Engineer: The target is a DUF2750 domain-containing protein from Alteromonadaceae: MNETHQALLEFANKIKQSQTMWGLTADEAEEDWVVVDSQEFENTEVLLVWSSQQAAQATCTDEWADYKPTSIPVAEYFDFWLEELGKDGVRIGTDWQDDQHNTEAEMVELARVLVESGVYQDQ

The starting design is a 70-residue minibinder: QSLLELSRNPAFSRTERVFILILWLEEVKRLGLSEYYRRERGERPGVRYDPRTGFRLYVFNKEEAAARQQ

Folding the sequences together gives this model.
């Protein structure tokens, strides 16, 4: 069991009840989503997501102050995000904290964990 | 019929379609095709800079994504 997989399981457990994760958007139309550069790969973006609105909001300080926590329902992660961002090689960073070691993973890795943990359910 | 097309086939259950999509995405990674898809859309057409902060933004709209997927 690696540390990335363990972190994804913890993230999945935190969103199981709400059925949503949260990213940050820069615009009123909620189309411009905050990403950061991967610490592991060149030319690779990491979509930042949090397990609660409050956790995402806590990041919105200083130069991040004008970004807005915006819901990404689990169903929409699977219906739209996984294909579109996954094919571009965009990775995902869960419960990101600016001054700490952060987990980043492939979009499919999170998808597998959400299925395994029962967060994503058929029907 | 490609794995991507199969991942959209309603003859499969939702969970089956998800696993097929995961297989397709893993194939894209294994073959290095993400670089190809990014180049097909120019220099990361889904990514731009926030003029207020200089931070990077990924442009994503689910209605547009749904339209591209069929």
């Amino acid at each position: 069991m690696n540390e990335t997989h363990q972190a994804l399981l913890e993230f999945a457990n935190k969103i199981k009840q709400s059925q949503t994760m949260w990213g940050l958007t820069a615009d009123e139309a909620e189309e411009d989503w905050v990403v950061v550069d991967s610490q592991e790969f060149e030319n690779t973006e990491v979509l930042l997501v949090w397990s609660s609105q409050q956790a995402a909001q806590a990041t919105c300080t200083d130069e991040w102050a004008d970004y807005k926590p915006t819901s990404i329902p689990v169903a929409e992660y699977f219906d739209f995000w996984l294909e579109e961002l996954g094919k571009d090689g965009v990775r995902i960073g869960t419960d990101w904290q600016d001054d700490q070691h952060n987990t980043e993973a492939e979009m499919v890795e999170l998808a597998r964990v959400l299925v395994e943990s029962g967060v994503y359910q058929d029907q | 019929q490609s794995l991507l097309e199969l991942s959209r086939n309603p003859a499969f259950s939702r969970t089956e379609r998800v696993f097929i999509l995961i297989l397709w995405l893993e194939e894209v990674k294994r073959l290095g095709l993400s670089e190809y898809y990014r180049r097909e859309r120019g220099e990361r057409p889904g990514v731009r800079y926030d003029p207020r902060t200089g931070f990077r933004l990924y442009v994503f709209n689910k209605e547009e994504a749904a339209a591209r997927q069929q």

What does the site look like?

Analyst: It is largely acidic, with hydrophobic patches. The binder's second helix lies against target F78, L82, V108 and V115, and its third reaches target D88. Its second strand pairs with the target's backbone at W33 and V35, while the following loop and fourth helix cover target F80 and E84. These structures and all the outcomes come from computation, not experiment.

Engineer: The first step is F55I/Q69M. What happens?

Analyst: Binder F55, in the second strand, rests against target E63, W64 and Y67. Binder Q69, in the fourth helix, touches target E83 and hydrogen-bonds to E84. The variant ranks higher and becomes the working design. Isoleucine keeps the same neighbours, while methionine trades the hydrogen bond for contact with target F80. Covering that ring may help, though neither change is isolated.

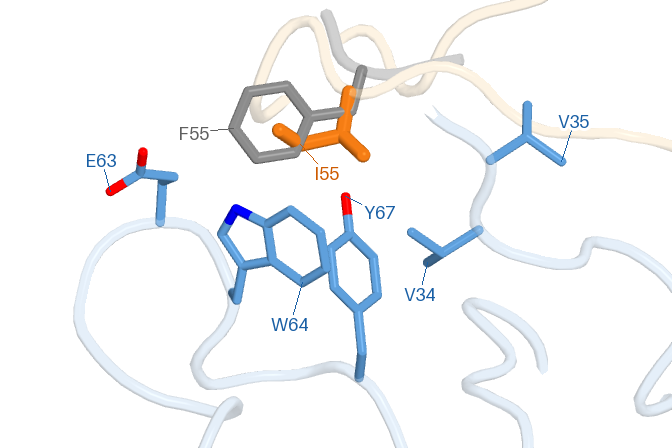
F55I beside target E63, W64 and Y67, with the old side chain gray, the new one orange and target residues blue. Dashes in these pictures mark polar contacts in a single prediction; the text follows the consensus of the predictions, so the two can differ.

Engineer: What about E26D/M69N?

Analyst: Binder E26, in the second helix, forms a salt bridge with target R112, and binder M69 meets target F80 and E83. This pair is predicted to bind far worse and is dropped. Aspartate keeps the bridge, but asparagine only grazes target D79 and E83, so the lost hydrophobic contact is a plausible cause.

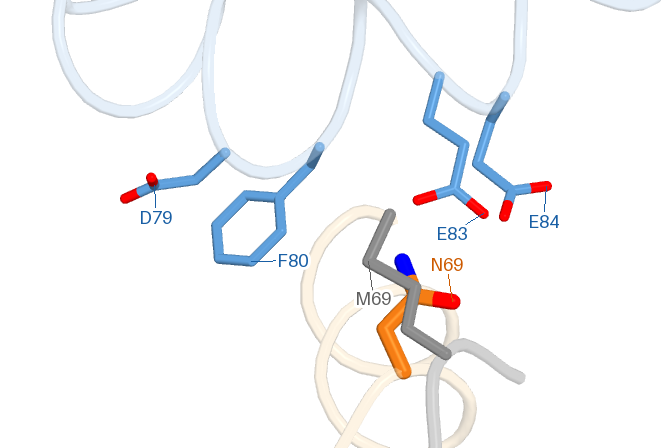
M69N with target D79, F80, E83 and E84.

Engineer: How does T15I/P45G fare?

Analyst: Binder T15, early in the second helix, hydrogen-bonds to target D122; the binder's loop residue P45 has no lasting partner. The modelled interface improves, and both changes stay. Isoleucine retains the backbone bond to target D122 and nestles against V115, Y120 and Q121, which probably suits a larger nonpolar group. Glycine just brushes target D88, though it might also relax the loop.

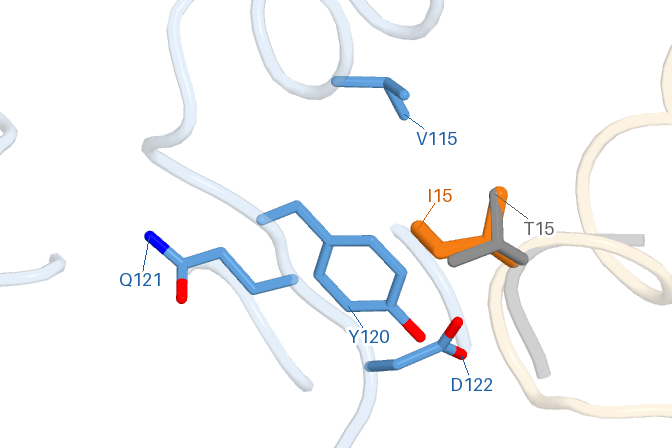
T15I with target V115, Y120, Q121 and D122.

Engineer: And K62N/R68Y, in the fourth helix?

Analyst: Binder K62 pairs with target E76 and lies along F80. Binder R68 pairs with target E84, near the like-charged K87. The result ranks lower and is set aside. Asparagine holds no steady contact, and tyrosine moves to target D79 and F80, apparently too little to replace the salt bridges.

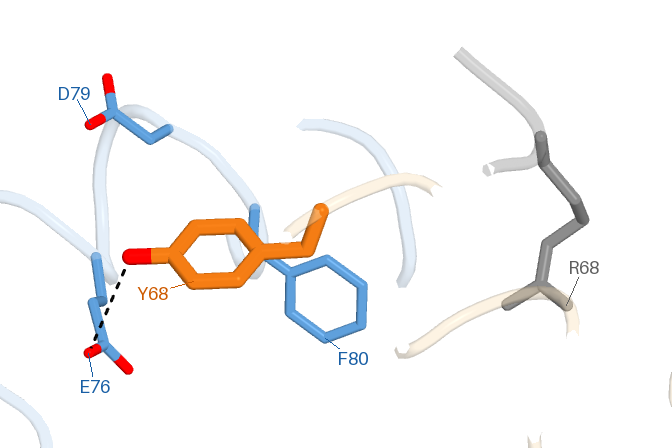
R68Y near target E76, D79 and F80, with the old binder laid onto the new pose.

Engineer: What does R8N/I55Y do?

Analyst: Binder R8, in the first helix, bridges to target E83, while binder I55 sits against target W64 and Y67. This is expected to be a weaker binder, so the working design stands. Asparagine loses the bridge, and tyrosine touches target E63 and W64 but not Y67. Either loss could matter.

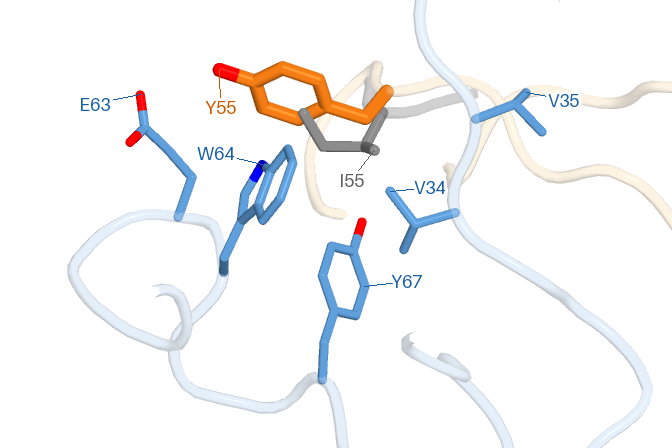
I55Y with target E63, W64 and Y67.

Engineer: What about N61G alone?

Analyst: Binder N61, in the loop before the fourth helix, touches and hydrogen-bonds to target E31. The modelled interface deteriorates, so asparagine stays. Glycine gives up those contacts, and its flexibility may also loosen the loop carrying binder F60.

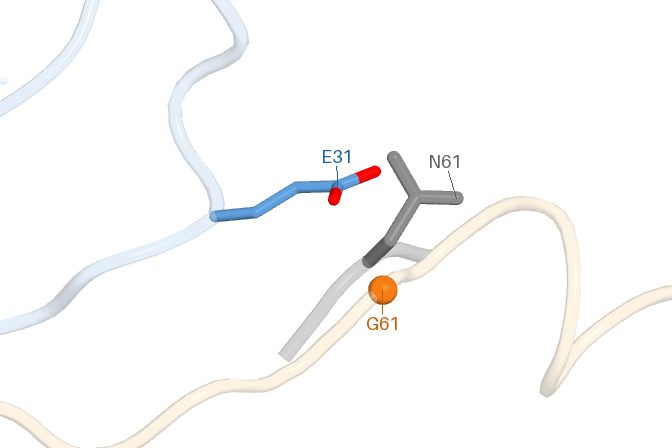
N61G with target E31.

Engineer: And R41H?

Analyst: Binder R41, in the third helix, forms salt bridges with target E84 and D88. The ranking is essentially unchanged, and the change is not adopted. Histidine hydrogen-bonds to target D88, and a bridge appears between binder E40 and target K87, perhaps offsetting the loss.

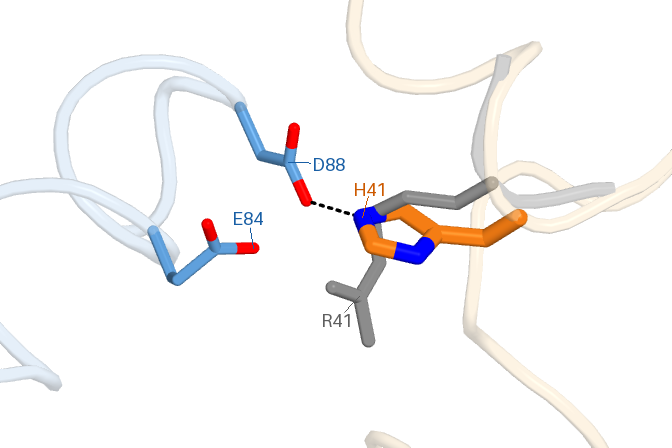
R41H with target E84 and D88.

Engineer: How about S34T, in the same helix?

Analyst: Binder S34 touches target D88 and hydrogen-bonds to the backbone of K87. The variant is predicted to bind better and becomes the working design. Threonine keeps the D88 contact but loses the hydrogen bond, so its own contacts do not explain the gain. It may shift the helix: binder E40 now pairs with target K87, and binder R41 switches from target E84 to E45.

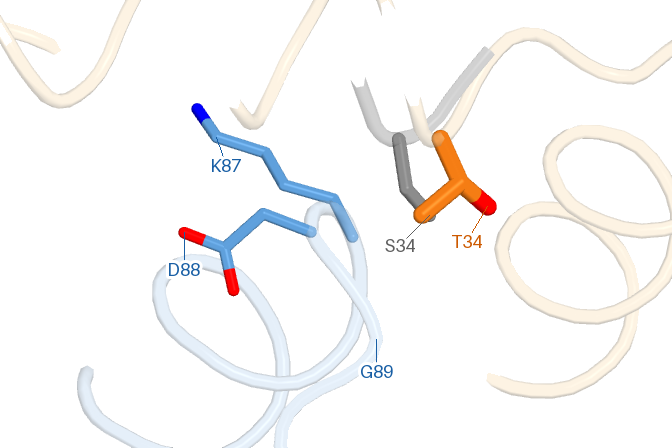
S34T with target K87, D88 and G89.

Engineer: What comes of T34S/F60M?

Analyst: Binder T34 touches target D88. The binder's loop residue F60 sits among target F80, W81, E84 and L85, with backbone bonds to E31 and W33. The pair ranks lower and is discarded. Serine regains its bond to target K87, while methionine loses target L85 and the W33 bond. A ring may fill that pocket better, but undoing the previous step could itself explain the decline.

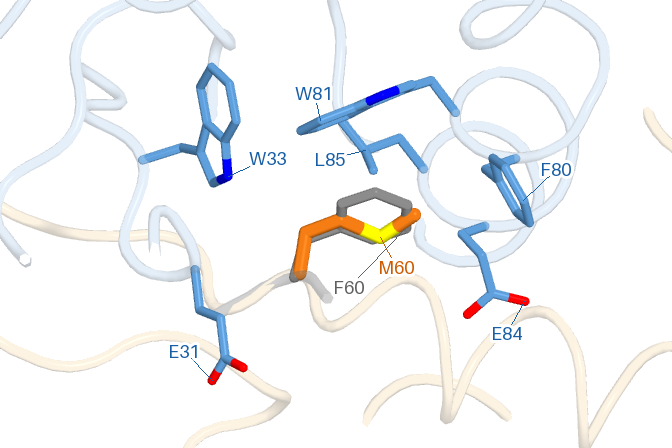
F60M with target W33, F80, W81, E84 and L85.

Engineer: And P51E/I55R?

Analyst: Binder P51, in the loop between the strands, has no steady partner, and binder I55 meets target E63, W64 and Y67. Predicted binding is about the same, so neither change is kept. Glutamate stays unengaged. Arginine still lies against target W64 and Y67, probably using the nonpolar part of its side chain.

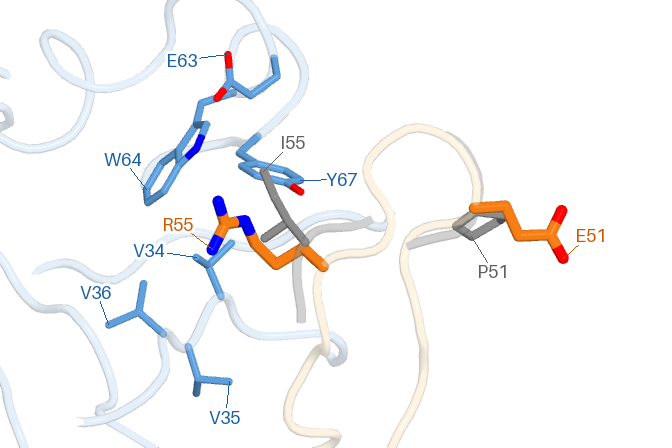
P51E/I55R with target V34, E63, W64 and Y67.

Engineer: What does R14Y/R38K do?

Analyst: Binder R14, in the second helix, touches target Y120 and Q123 and hydrogen-bonds to Q121 and D122. Binder R38, in the third, engages target N43, E45 and D88. The variant ranks about level, leaving the working design in place. Tyrosine hydrogen-bonds to target D79 and touches D122 and Q123, which may compensate for what it loses. Lysine preserves the charge and partners at position 38.

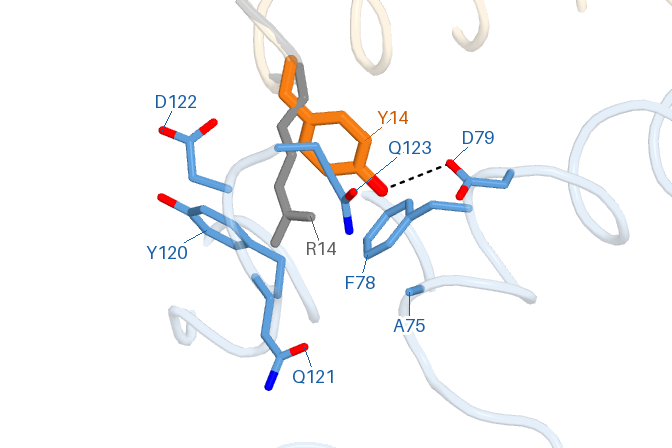
R14Y with target D79, Y120, Q121, D122 and Q123.

Engineer: How does A65I/M69R turn out?

Analyst: In the binder's fourth helix, A65 touches target E84, and M69 covers target F80 and E83. The modelled interface deteriorates, and the pair is dropped. Isoleucine now meets target E31, and arginine bridges to target E30. The new partners suggest that the helix is displaced, at a cost the new salt bridge does not repay.

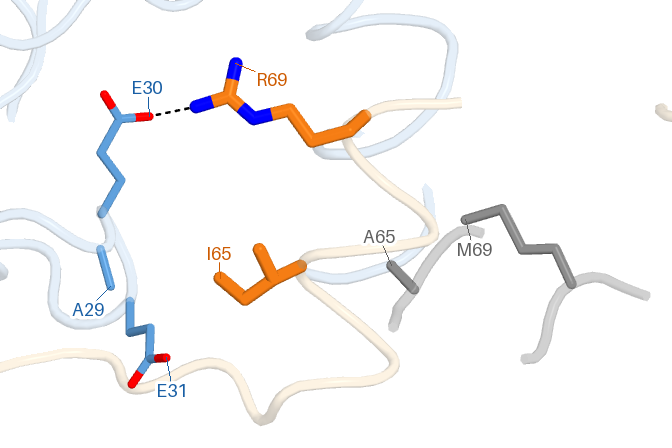
A65I/M69R near target A29, E30 and E31, with the old binder laid onto the new pose.

Engineer: What about A66V/R68Y?

Analyst: Binder A66 rests on target F80, and binder R68 pairs with target E84. This is expected to be a much weaker binder and is not kept. Valine still touches target F80, but tyrosine finds no stable partner. The lost bridge probably contributes and valine may crowd the helix, though the contacts do not fully explain so large a drop.

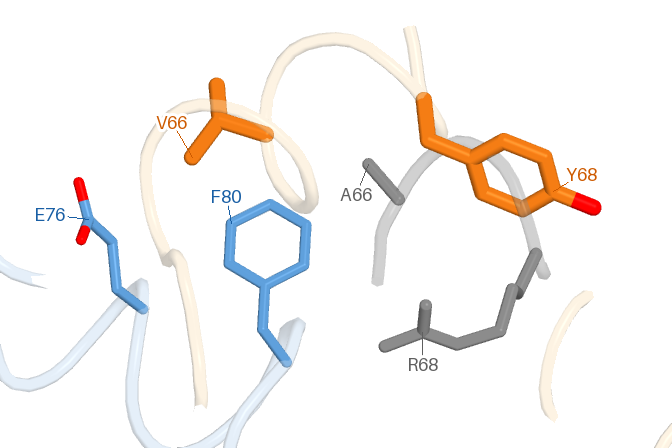
A66V/R68Y near target E76 and F80, with the old binder laid onto the new pose.

Engineer: And I55V by itself?

Analyst: Binder I55 contacts target E63, W64 and Y67. The ranking hardly moves, and isoleucine stays. Valine exchanges target E63 for V34 while keeping W64 and Y67, so a smaller side chain seems sufficient if it reaches those rings.

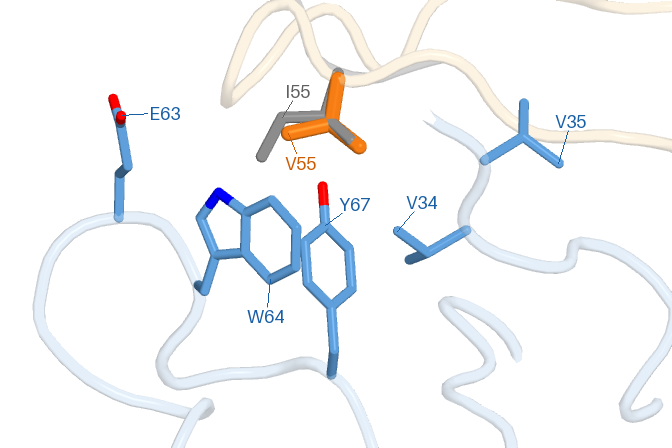
I55V with target V34, E63, W64 and Y67.

Engineer: What happens with R14A/R44M?

Analyst: Binder R14 engages target Y120 through Q123. Binder R44, ending the third helix, pairs with target E84 and D88, close to K87. The variant is predicted to bind worse, so both arginines remain. Alanine retains only the backbone bond to target D122, and methionine has no lasting contact. Lost reach and lost positive charge could both be responsible.

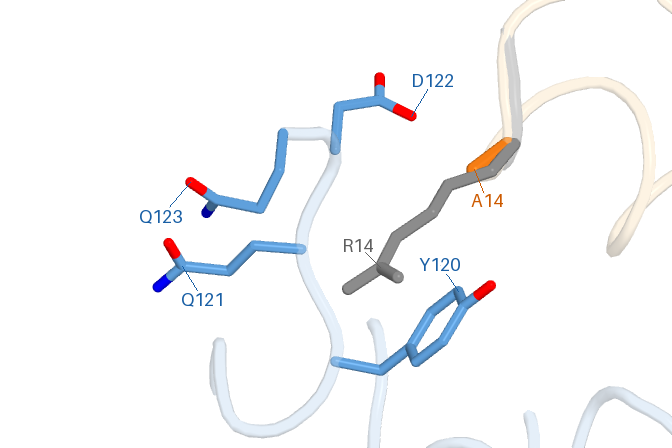
R14A with target Y120, Q121, D122 and Q123.

Engineer: And I15P/L57S?

Analyst: Binder I15 lies against target V115 and Y120 through D122. Binder L57, in the second strand, touches target A26, D32 and V34. This step ranks lower and is not carried forward. Proline touches only target D122 and, lacking an amide hydrogen, cannot donate a backbone bond. Serine meets target D32 and W33 but loses A26 and V34. Each change removes nonpolar contact, which likely hurts.

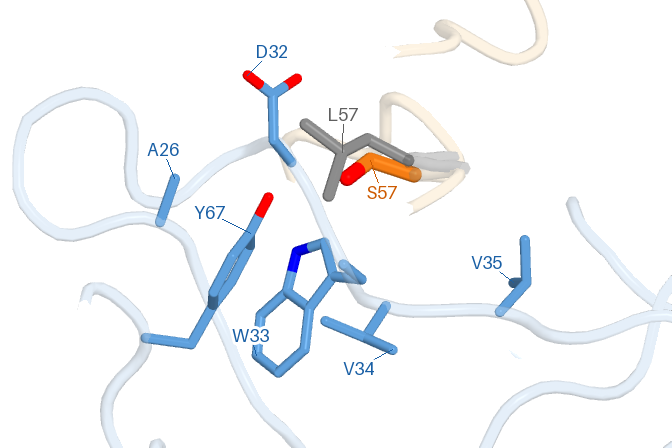
L57S with target A26, D32, W33 and V34.

Engineer: Which design is best overall?

Analyst: The one carrying T15I/S34T/P45G/F55I/Q69M. It ranks far higher than the start, and its interface is predicted with confidence: QSLLELSRNPAFSRIERVFILILWLEEVKRLGLTEYYRRERGERGGVRYDPRTGIRLYVFNKEEAAARMQ

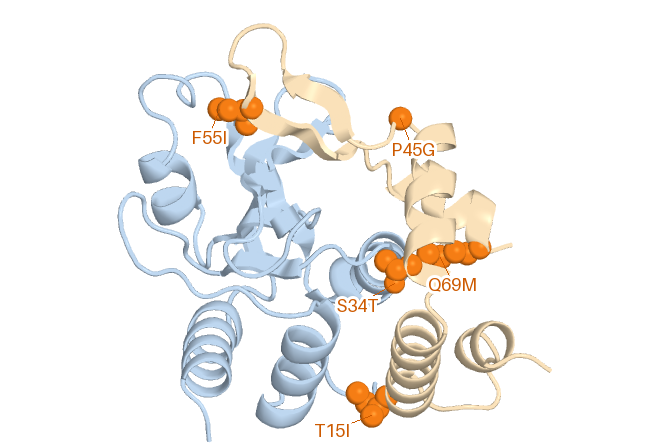
The final complex, with the target pale blue, the binder pale orange and side chains that differ from the start as orange spheres.

Engineer: So what does this target want from a binder?

Analyst: The predictions favor hydrophobic anchors surrounded by positive charge, although paired changes leave most individual contributions uncertain. The binder's nonpolar anchors include I15 against target V115 and Y120, L57 against target A26 and V34, F60 beside target W81 and L85, and M69 on target F80. Binder position 55 accepts isoleucine, valine or even arginine, each reaching target W64 and Y67. The strand pairing and the binder's V18, L21, I22 and L25 also carry the modelled interface, though no step varies those four residues.

Around these, the models favor long basic side chains at binder positions 8, 44, 62 and 68, facing target E76, E83, E84 and D88. They also prefer threonine to serine at binder position 34, and asparagine to glycine at 61. Binder positions 14, 38 and 41 tolerate replacements that keep polar contacts.

They disfavor swapping anchors for short polar residues, removing salt bridges without compensation, and putting proline at binder position 15. Keeping binder positions 65 and 66 small also looks safer, since both variants that enlarge them rank lower.